Fitting a minibinder to a MarR family regulator

How does a small protein grip a surface made largely of short side chains? This site on a MarR family transcriptional regulator from Microbacterium offers a mostly helical patch of prolines, alanines and threonines, with a few larger hydrophobic residues, several arginines and an aspartate. A binder has to cover the nonpolar atoms while leaving the polar groups with either a partner or access to water.

Target sequence: MTSAAHPIDSAQAPAEGDPGRPERVARLVEQLRLVDAQLVRQRSSPSGFSDADRAVIRLILEETARGSEITPSFIAARLHLTPPAVTAIVDRLSRAGIATVSPHPTDRRKKLVTPLDDSIDADHVDPLTSRLRALAARLSPEDSAVIADFLQDVLTAISAR

Starting binder, a helical design of 70 residues: GLSKAERIYLWLYRDIREMYALGIEEEDFPDSVLDSFHDVAEEKFGEIDYDDAAAIYHAAVAAFFKKVRQ

This is the structural model for those sequences.
Amino acid sequence: MTSAAHPIDSAQAPAEGDPGRPERVARLVEQLRLVDAQLVRQRSSPSGFSDADRAVIRLILEETARGSEITPSFIAARLHLTPPAVTAIVDRLSRAGIATVSPHPTDRRKKLVTPLDDSIDADHVDPLTSRLRALAARLSPEDSAVIADFLQDVLTAISAR
Amino acid sequence: GLSKAERIYLWLYRDIREMYALGIEEEDFPDSVLDSFHDVAEEKFGEIDYDDAAAIYHAAVAAFFKKVRQ
Repeated sequence: MTSAAHPIDSAQAPAEGDPGRPERVARLVEQLRLVDAQLVRQRSSPSGFSDADRAVIRLILEETARGSEITPSFIAARLHLTPPAVTAIVDRLSRAGIATVSPHPTDRRKKLVTPLDDSIDADHVDPLTSRLRALAARLSPEDSAVIADFLQDVLTAISAR
Repeated sequence: GLSKAERIYLWLYRDIREMYALGIEEEDFPDSVLDSFHDVAEEKFGEIDYDDAAAIYHAAVAAFFKKVRQ
């Protein structure tokens, strides 16, 4: 996006050059979708892990460090994945020696997911998410709430039907 | 209209496509994923005989990945 410092660029748009305008937000969401699609096509990782794989690995490592119990339904809720998708990913990570799945101690219909190799650095496995988290951490709680509500609405719109 | 089995099949086919976009490959659809699908499908469509769910699952997986290989 080019800065609108030159008067010629102002000729066709109402209220030009205001970085807080809704039109700018819409353009940035569109640009984000295009960039993300391009990143998916540029599969450069030698590890063979998808973005979804990396997100699950990160979540497992972070929540285990907090002492949290991790179930497939917790993963599904936190990452907005369906239960079948979580099952498939967790099974793949188990085959790869990253995680292990065991029966839940108090509800045998449930499974616990634990890291098999706790030396794995989440930032190394998923550096993009680490950078995005650092950006979000700079936001005030008020700005975070507004942005999160908007992003949730966008996710809902994209997922509709 | 569409039968219950046809609605479940189309819904599952969409899920498989989305899972593929997440990097989930054909070999990642073992019986544990079928069990997950059956649970979610019963929440959405009501009671479904397991063997019927399995037939729908295997048909949808096979159809999707046959199309991908072309």

Every structure and binding outcome here comes from computational prediction, and none is measured. Each trial makes one mutation in the parent sequence, meaning the best design so far.

Problem: Met19, in the binder's first helix, rests against the target's Pro84 and Ala85. What does M19L do?

Solution: The variant ranks worse, and it cannot be placed on the target with confidence. Leucine is also hydrophobic, but it is shorter and branched, so this spot may depend on methionine's reach and flexibility. Met19 stays.

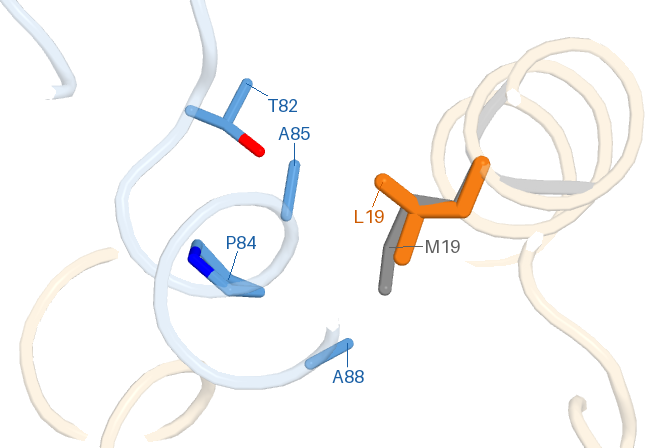
M19L, with the old side chain in gray, the new one in orange, and target residues Thr82, Pro84, Ala85 and Ala88 in blue. Each close-up shows one of several predicted models, with close polar atoms joined by dashes; only those that persist from model to model count as bonds in the text.

Problem: Ser32, in the binder's second helix, forms a hydrogen bond with the target's Asp91. How does S32H fare?

Solution: Predicted binding is reduced, and no reliable complex emerges. Histidine can form hydrogen bonds too, but its ring may be too bulky for the space serine occupies. The mutation is dropped.

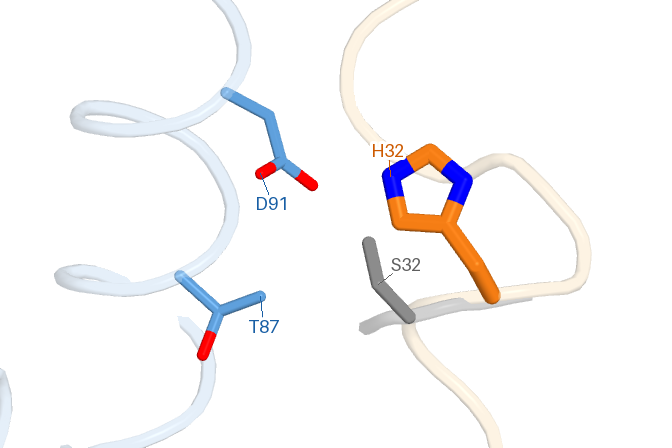
S32H overlaid on the parent's pose, beside target Thr87 and Asp91.

Problem: Arg14, in the binder's first helix, has no consistent contact with the target. Does R14K make a difference?

Solution: Predicted binding is essentially unchanged. Lysine keeps the positive charge and likewise finds no lasting partner on the target, which probably explains the tie. The parent sequence keeps Arg14.

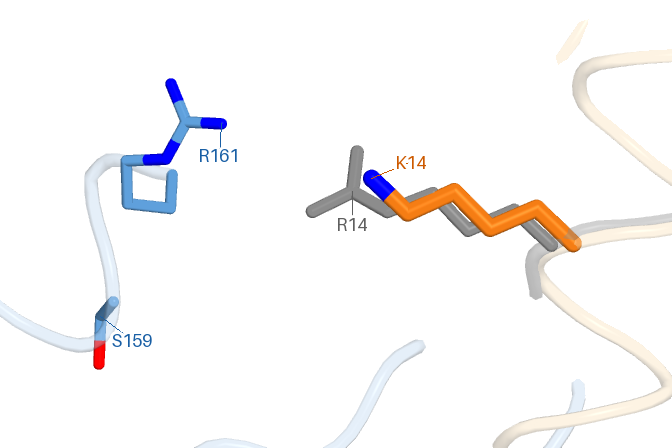
R14K, shown with target Ser159 and Arg161.

Problem: Next along that helix, the binder's Asp15 only grazes the target's Thr82. What happens with D15L?

Solution: The two designs rank about the same. Leu15 does settle against the target's Thr82 and Pro84, but this added contact may be too peripheral to matter. Touching more of the target does not guarantee a better prediction, and Asp15 remains.

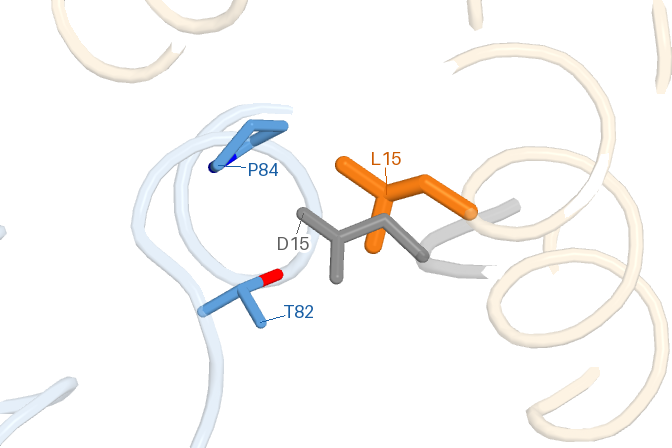
D15L beside target Thr82 and Pro84.

Problem: Leu22, in the binder's first helix, lies against the target's Ala52 and Leu81, while its backbone forms a hydrogen bond with the target's Ser50. What is the effect of L22P?

Solution: It ranks far worse, with no trustworthy binding arrangement. Proline lacks an amide hydrogen, restricts the backbone and cannot reach as far as leucine. It could therefore disturb both the hydrogen bond geometry and the nonpolar contacts. Leu22 is retained.

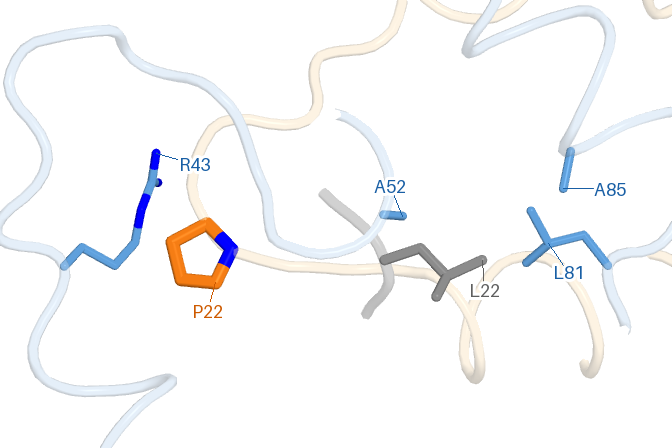
L22P overlaid on the parent's pose, with target Arg43, Ala52, Leu81 and Ala85.

Problem: Ala53 sits in the binder's third helix and makes no regular contact with the target. How does A53V compare?

Solution: Predicted binding is improved, and A53V joins the parent sequence. Val53 also stays clear of the target, so the contacts do not explain the gain. One possibility is that the larger side chain helps the binder's own helices fit together.

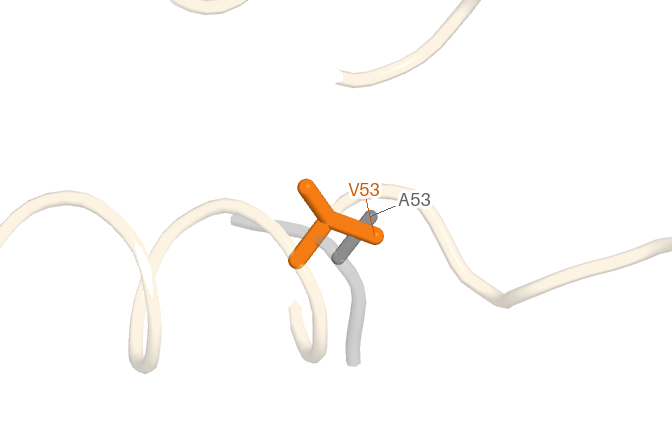
A53V, with no target residue near enough to be drawn.

Problem: In the new parent sequence, the binder's Leu22 still meets the target's Ser50, Ala52 and Leu81. What does L22W do there?

Solution: Predicted binding is sharply reduced, and the binder's position becomes uncertain. Tryptophan's double ring is probably too large for this spot. Together with the proline result, this suggests a need for something close to leucine's size and shape, and leucine stays.

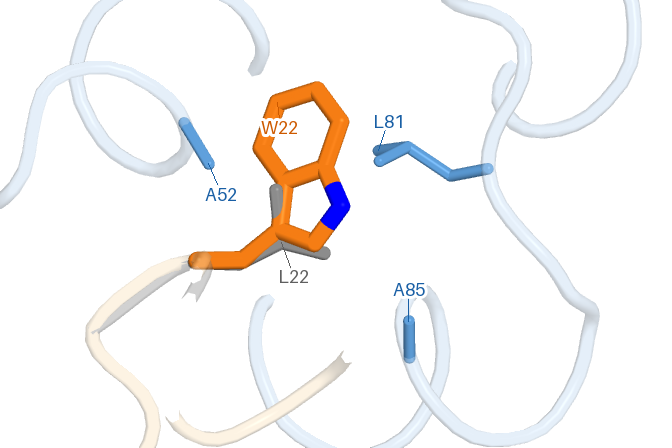
L22W overlaid on the parent's pose, near target Ala52, Leu81 and Ala85.

Problem: The binder's Met19 covers the target's Pro84 and Ala85. How does the design respond to M19Y?

Solution: The variant ranks far worse and yields no dependable complex, so it is discarded. A rigid ring ending in a hydroxyl may be unable to follow the surface as a slender methionine does. As with leucine, nonpolar bulk alone seems insufficient.

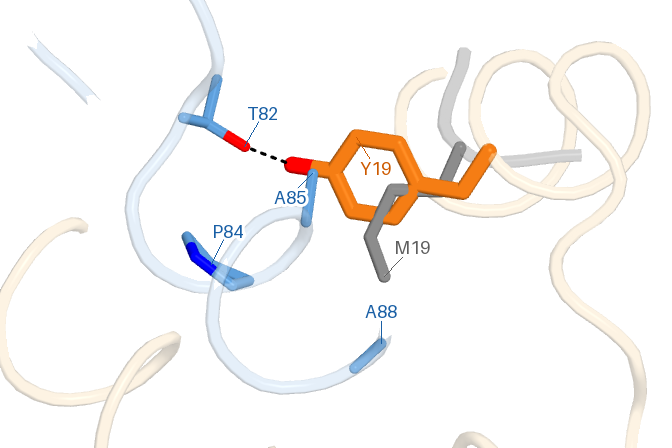
M19Y among target Thr82, Pro84, Ala85 and Ala88.

Problem: Ser36, in the binder's second helix, touches the target's Pro84 and forms a hydrogen bond with its Thr87. What comes of S36T?

Solution: This design ranks better and becomes the parent sequence. Thr36 preserves both interactions and also reaches the target's Pro83, although the binder's Val40 loses contact with Pro84. The likely advantage is that threonine keeps the hydroxyl while adding a methyl group suited to the nonpolar proline rings.

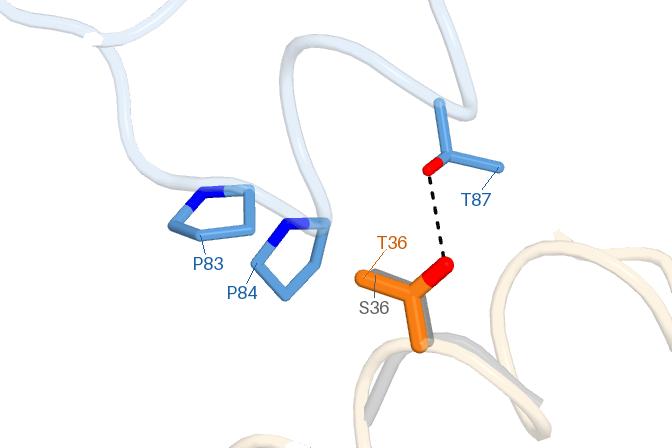
S36T with target Pro83, Pro84 and Thr87.

Problem: Ala21, in the binder's first helix, has no persistent partner on the target. Where does A21G rank?

Solution: It comes out about level with the parent sequence. Gly21 just brushes the target's Val40, and the missing methyl group apparently contributes little to the interface. The mutation is not carried forward.

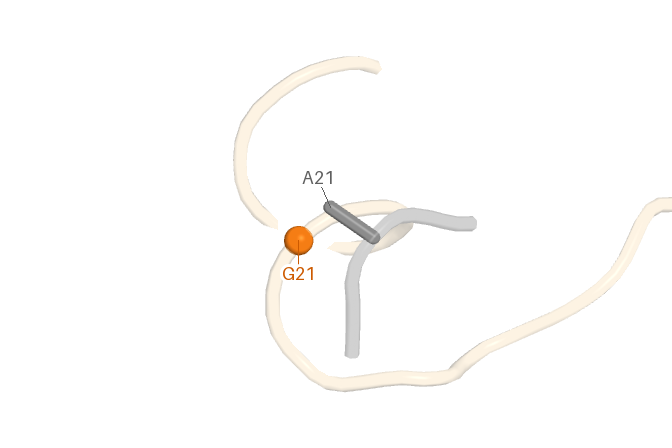
A21G, with no target residue within drawing range.

Problem: Phe37, in the binder's second helix, leans on the target's Pro84 in the current parent sequence. What happens with F37N?

Solution: Predicted binding is greatly reduced, and no convincing placement is found. Aromatic rings often stack favorably on proline, and a small polar amide is probably a poor substitute. The change might also weaken the binder's own core. Phe37 stays.

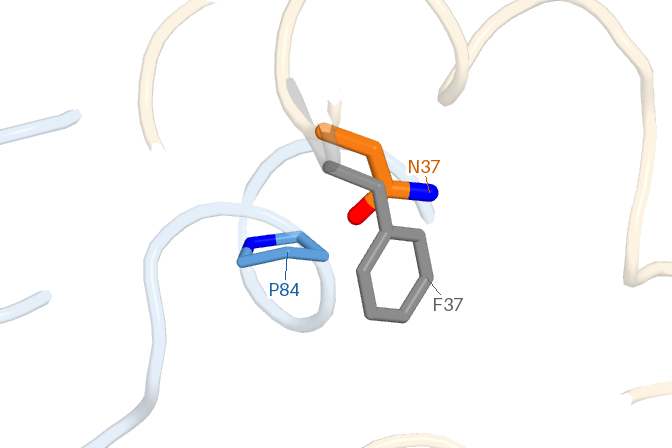
F37N next to target Pro84.

Problem: With A53V/S36T in place, the binder's Met19 still contacts the target's Pro84 and Ala85. How does M19Y fare in this background?

Solution: Once again it ranks far worse, without a reliable bound position. Threonine at binder position 36 evidently does not relieve tyrosine's apparent mismatch in shape, and methionine is kept.

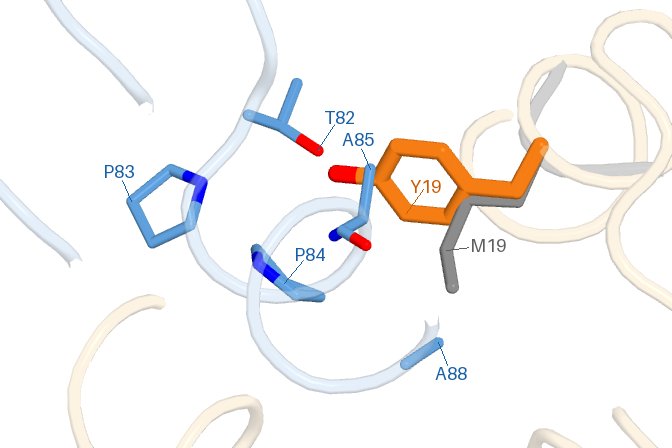
M19Y overlaid on the parent's pose, with target Thr82, Pro83, Pro84, Ala85 and Ala88.

Problem: The binder's Ser32 has its hydrogen bond to the target's Asp91. What is the result of S32K?

Solution: The design ranks far worse, and how it would sit on the target is unclear. Lysine could in principle pair with Asp91, but the target's Arg92 and Arg95 are nearby and may repel it. Since histidine also ranks worse here, limited room is a plausible shared cause. Ser32 remains.

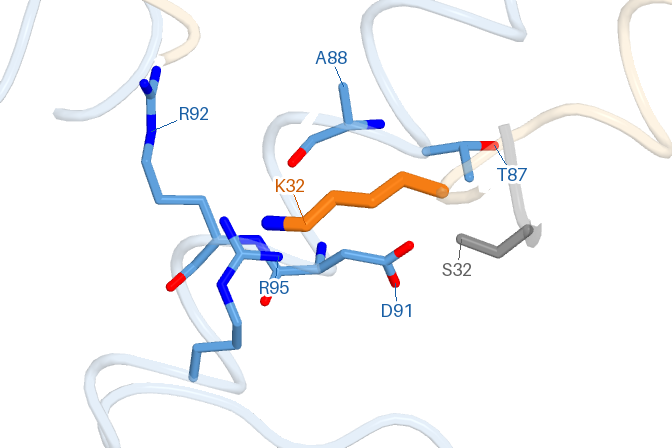
S32K overlaid on the parent's pose, with target Thr87, Ala88, Asp91, Arg92 and Arg95.

Problem: Pro30, in the loop between the binder's first and second helices, makes glancing contact with the target's Asp91. What does P30T change?

Solution: Predicted binding is improved, so P30T enters the parent sequence. Thr30 only skims the target's Asp91 and Arg95, and the hydrogen bond from the binder's Ser32 to Asp91 disappears. These contacts offer no clear explanation, though replacing a rigid proline may let the loop settle more comfortably.

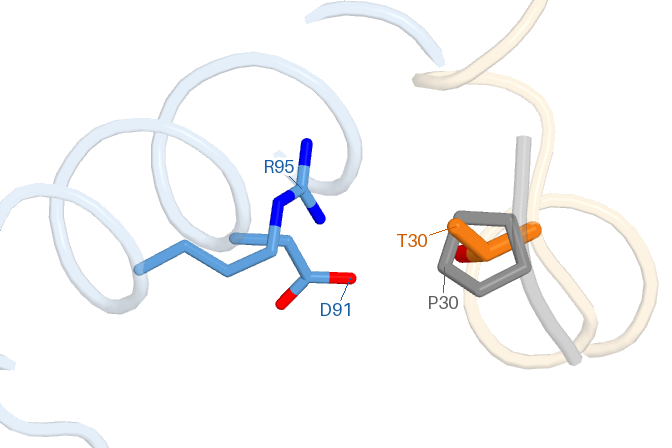
P30T near target Asp91 and Arg95.

Problem: Glu27, in the same binder loop, makes no sustained contact with the target. How does E27D compare?

Solution: There is no appreciable change in predicted binding. Asp27 carries the same charge on a shorter side chain and is similarly unengaged. The binder's neighboring Asp28 loses its close packing against the target's Arg92, apparently at little cost. Glu27 is kept.

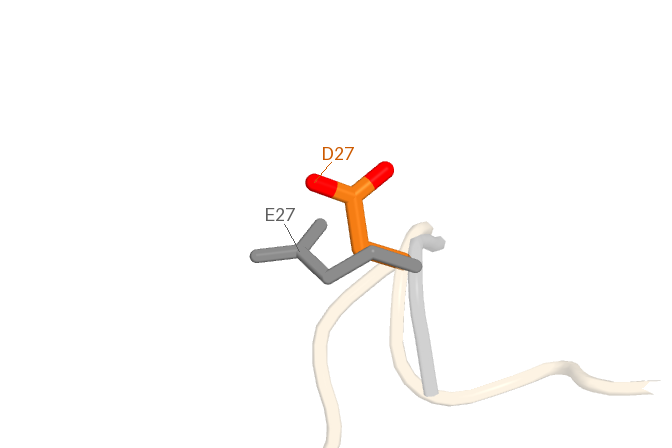
E27D, with no target residue close enough to appear.

Problem: Ile24, also in that loop, nestles against the target's Ala85, Ala88 and Ile89. What follows from I24L?

Solution: The ranking is about the same. Leu24 holds on to Ala88 and Ile89 but no longer meets Ala85, which suggests that this patch tolerates different branching in a hydrophobic side chain of equal size. The parent sequence retains Ile24.

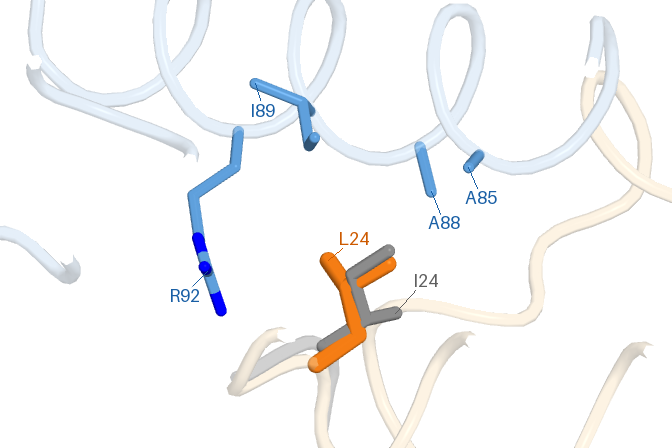
I24L among target Ala85, Ala88, Ile89 and Arg92.

The best design overall carries P30T/S36T/A53V. It ranks far better than the starting binder, and its interface is predicted with confidence. That interface includes a salt bridge from the binder's Glu25 to the target's Arg43, which is absent at the start and cannot be assigned to any single mutation.

Final sequence: GLSKAERIYLWLYRDIREMYALGIEEEDFTDSVLDTFHDVAEEKFGEIDYDDVAAIYHAAVAAFFKKVRQ

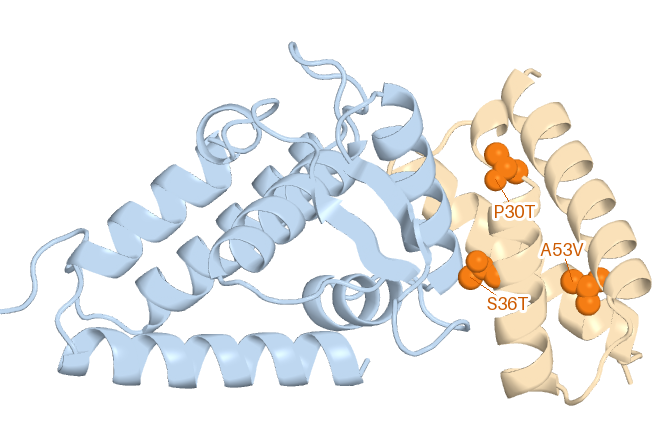
The whole final complex, with the target in pale blue, the binder in pale orange and the side chains of P30T/S36T/A53V as orange spheres.

For this target, the predictions favor closely fitted nonpolar side chains. On the binder, that means a flexible methionine at position 19 over the target's Pro84 and Ala85, leucine at 22 against its Ala52 and Leu81, and isoleucine or leucine at 24 against its Ala88 and Ile89. From the binder's second helix, Phe37 and Val40 cover the target's prolines, and Val33 meets its Thr87 and Ala88. Threonine is preferred over serine at 36, where it touches both prolines and keeps the hydrogen bond to Thr87.

Polar contacts complete the modelled interface. The binder's backbone at Leu22 and Gly23 forms hydrogen bonds with the target's Ser50 and Arg92, respectively. Its acidic Glu25 pairs with the target's Arg43, and its Asp28 with Arg92 and Arg95, though neither acid is tested by mutation. Threonine at 30 and valine at 53 are also favored, despite little or no direct contact.

The changes to avoid, according to these predictions, are leucine or tyrosine at binder position 19, proline or tryptophan at 22, a larger residue such as histidine or lysine at 32, and a small polar residue such as asparagine in place of the aromatic ring at 37.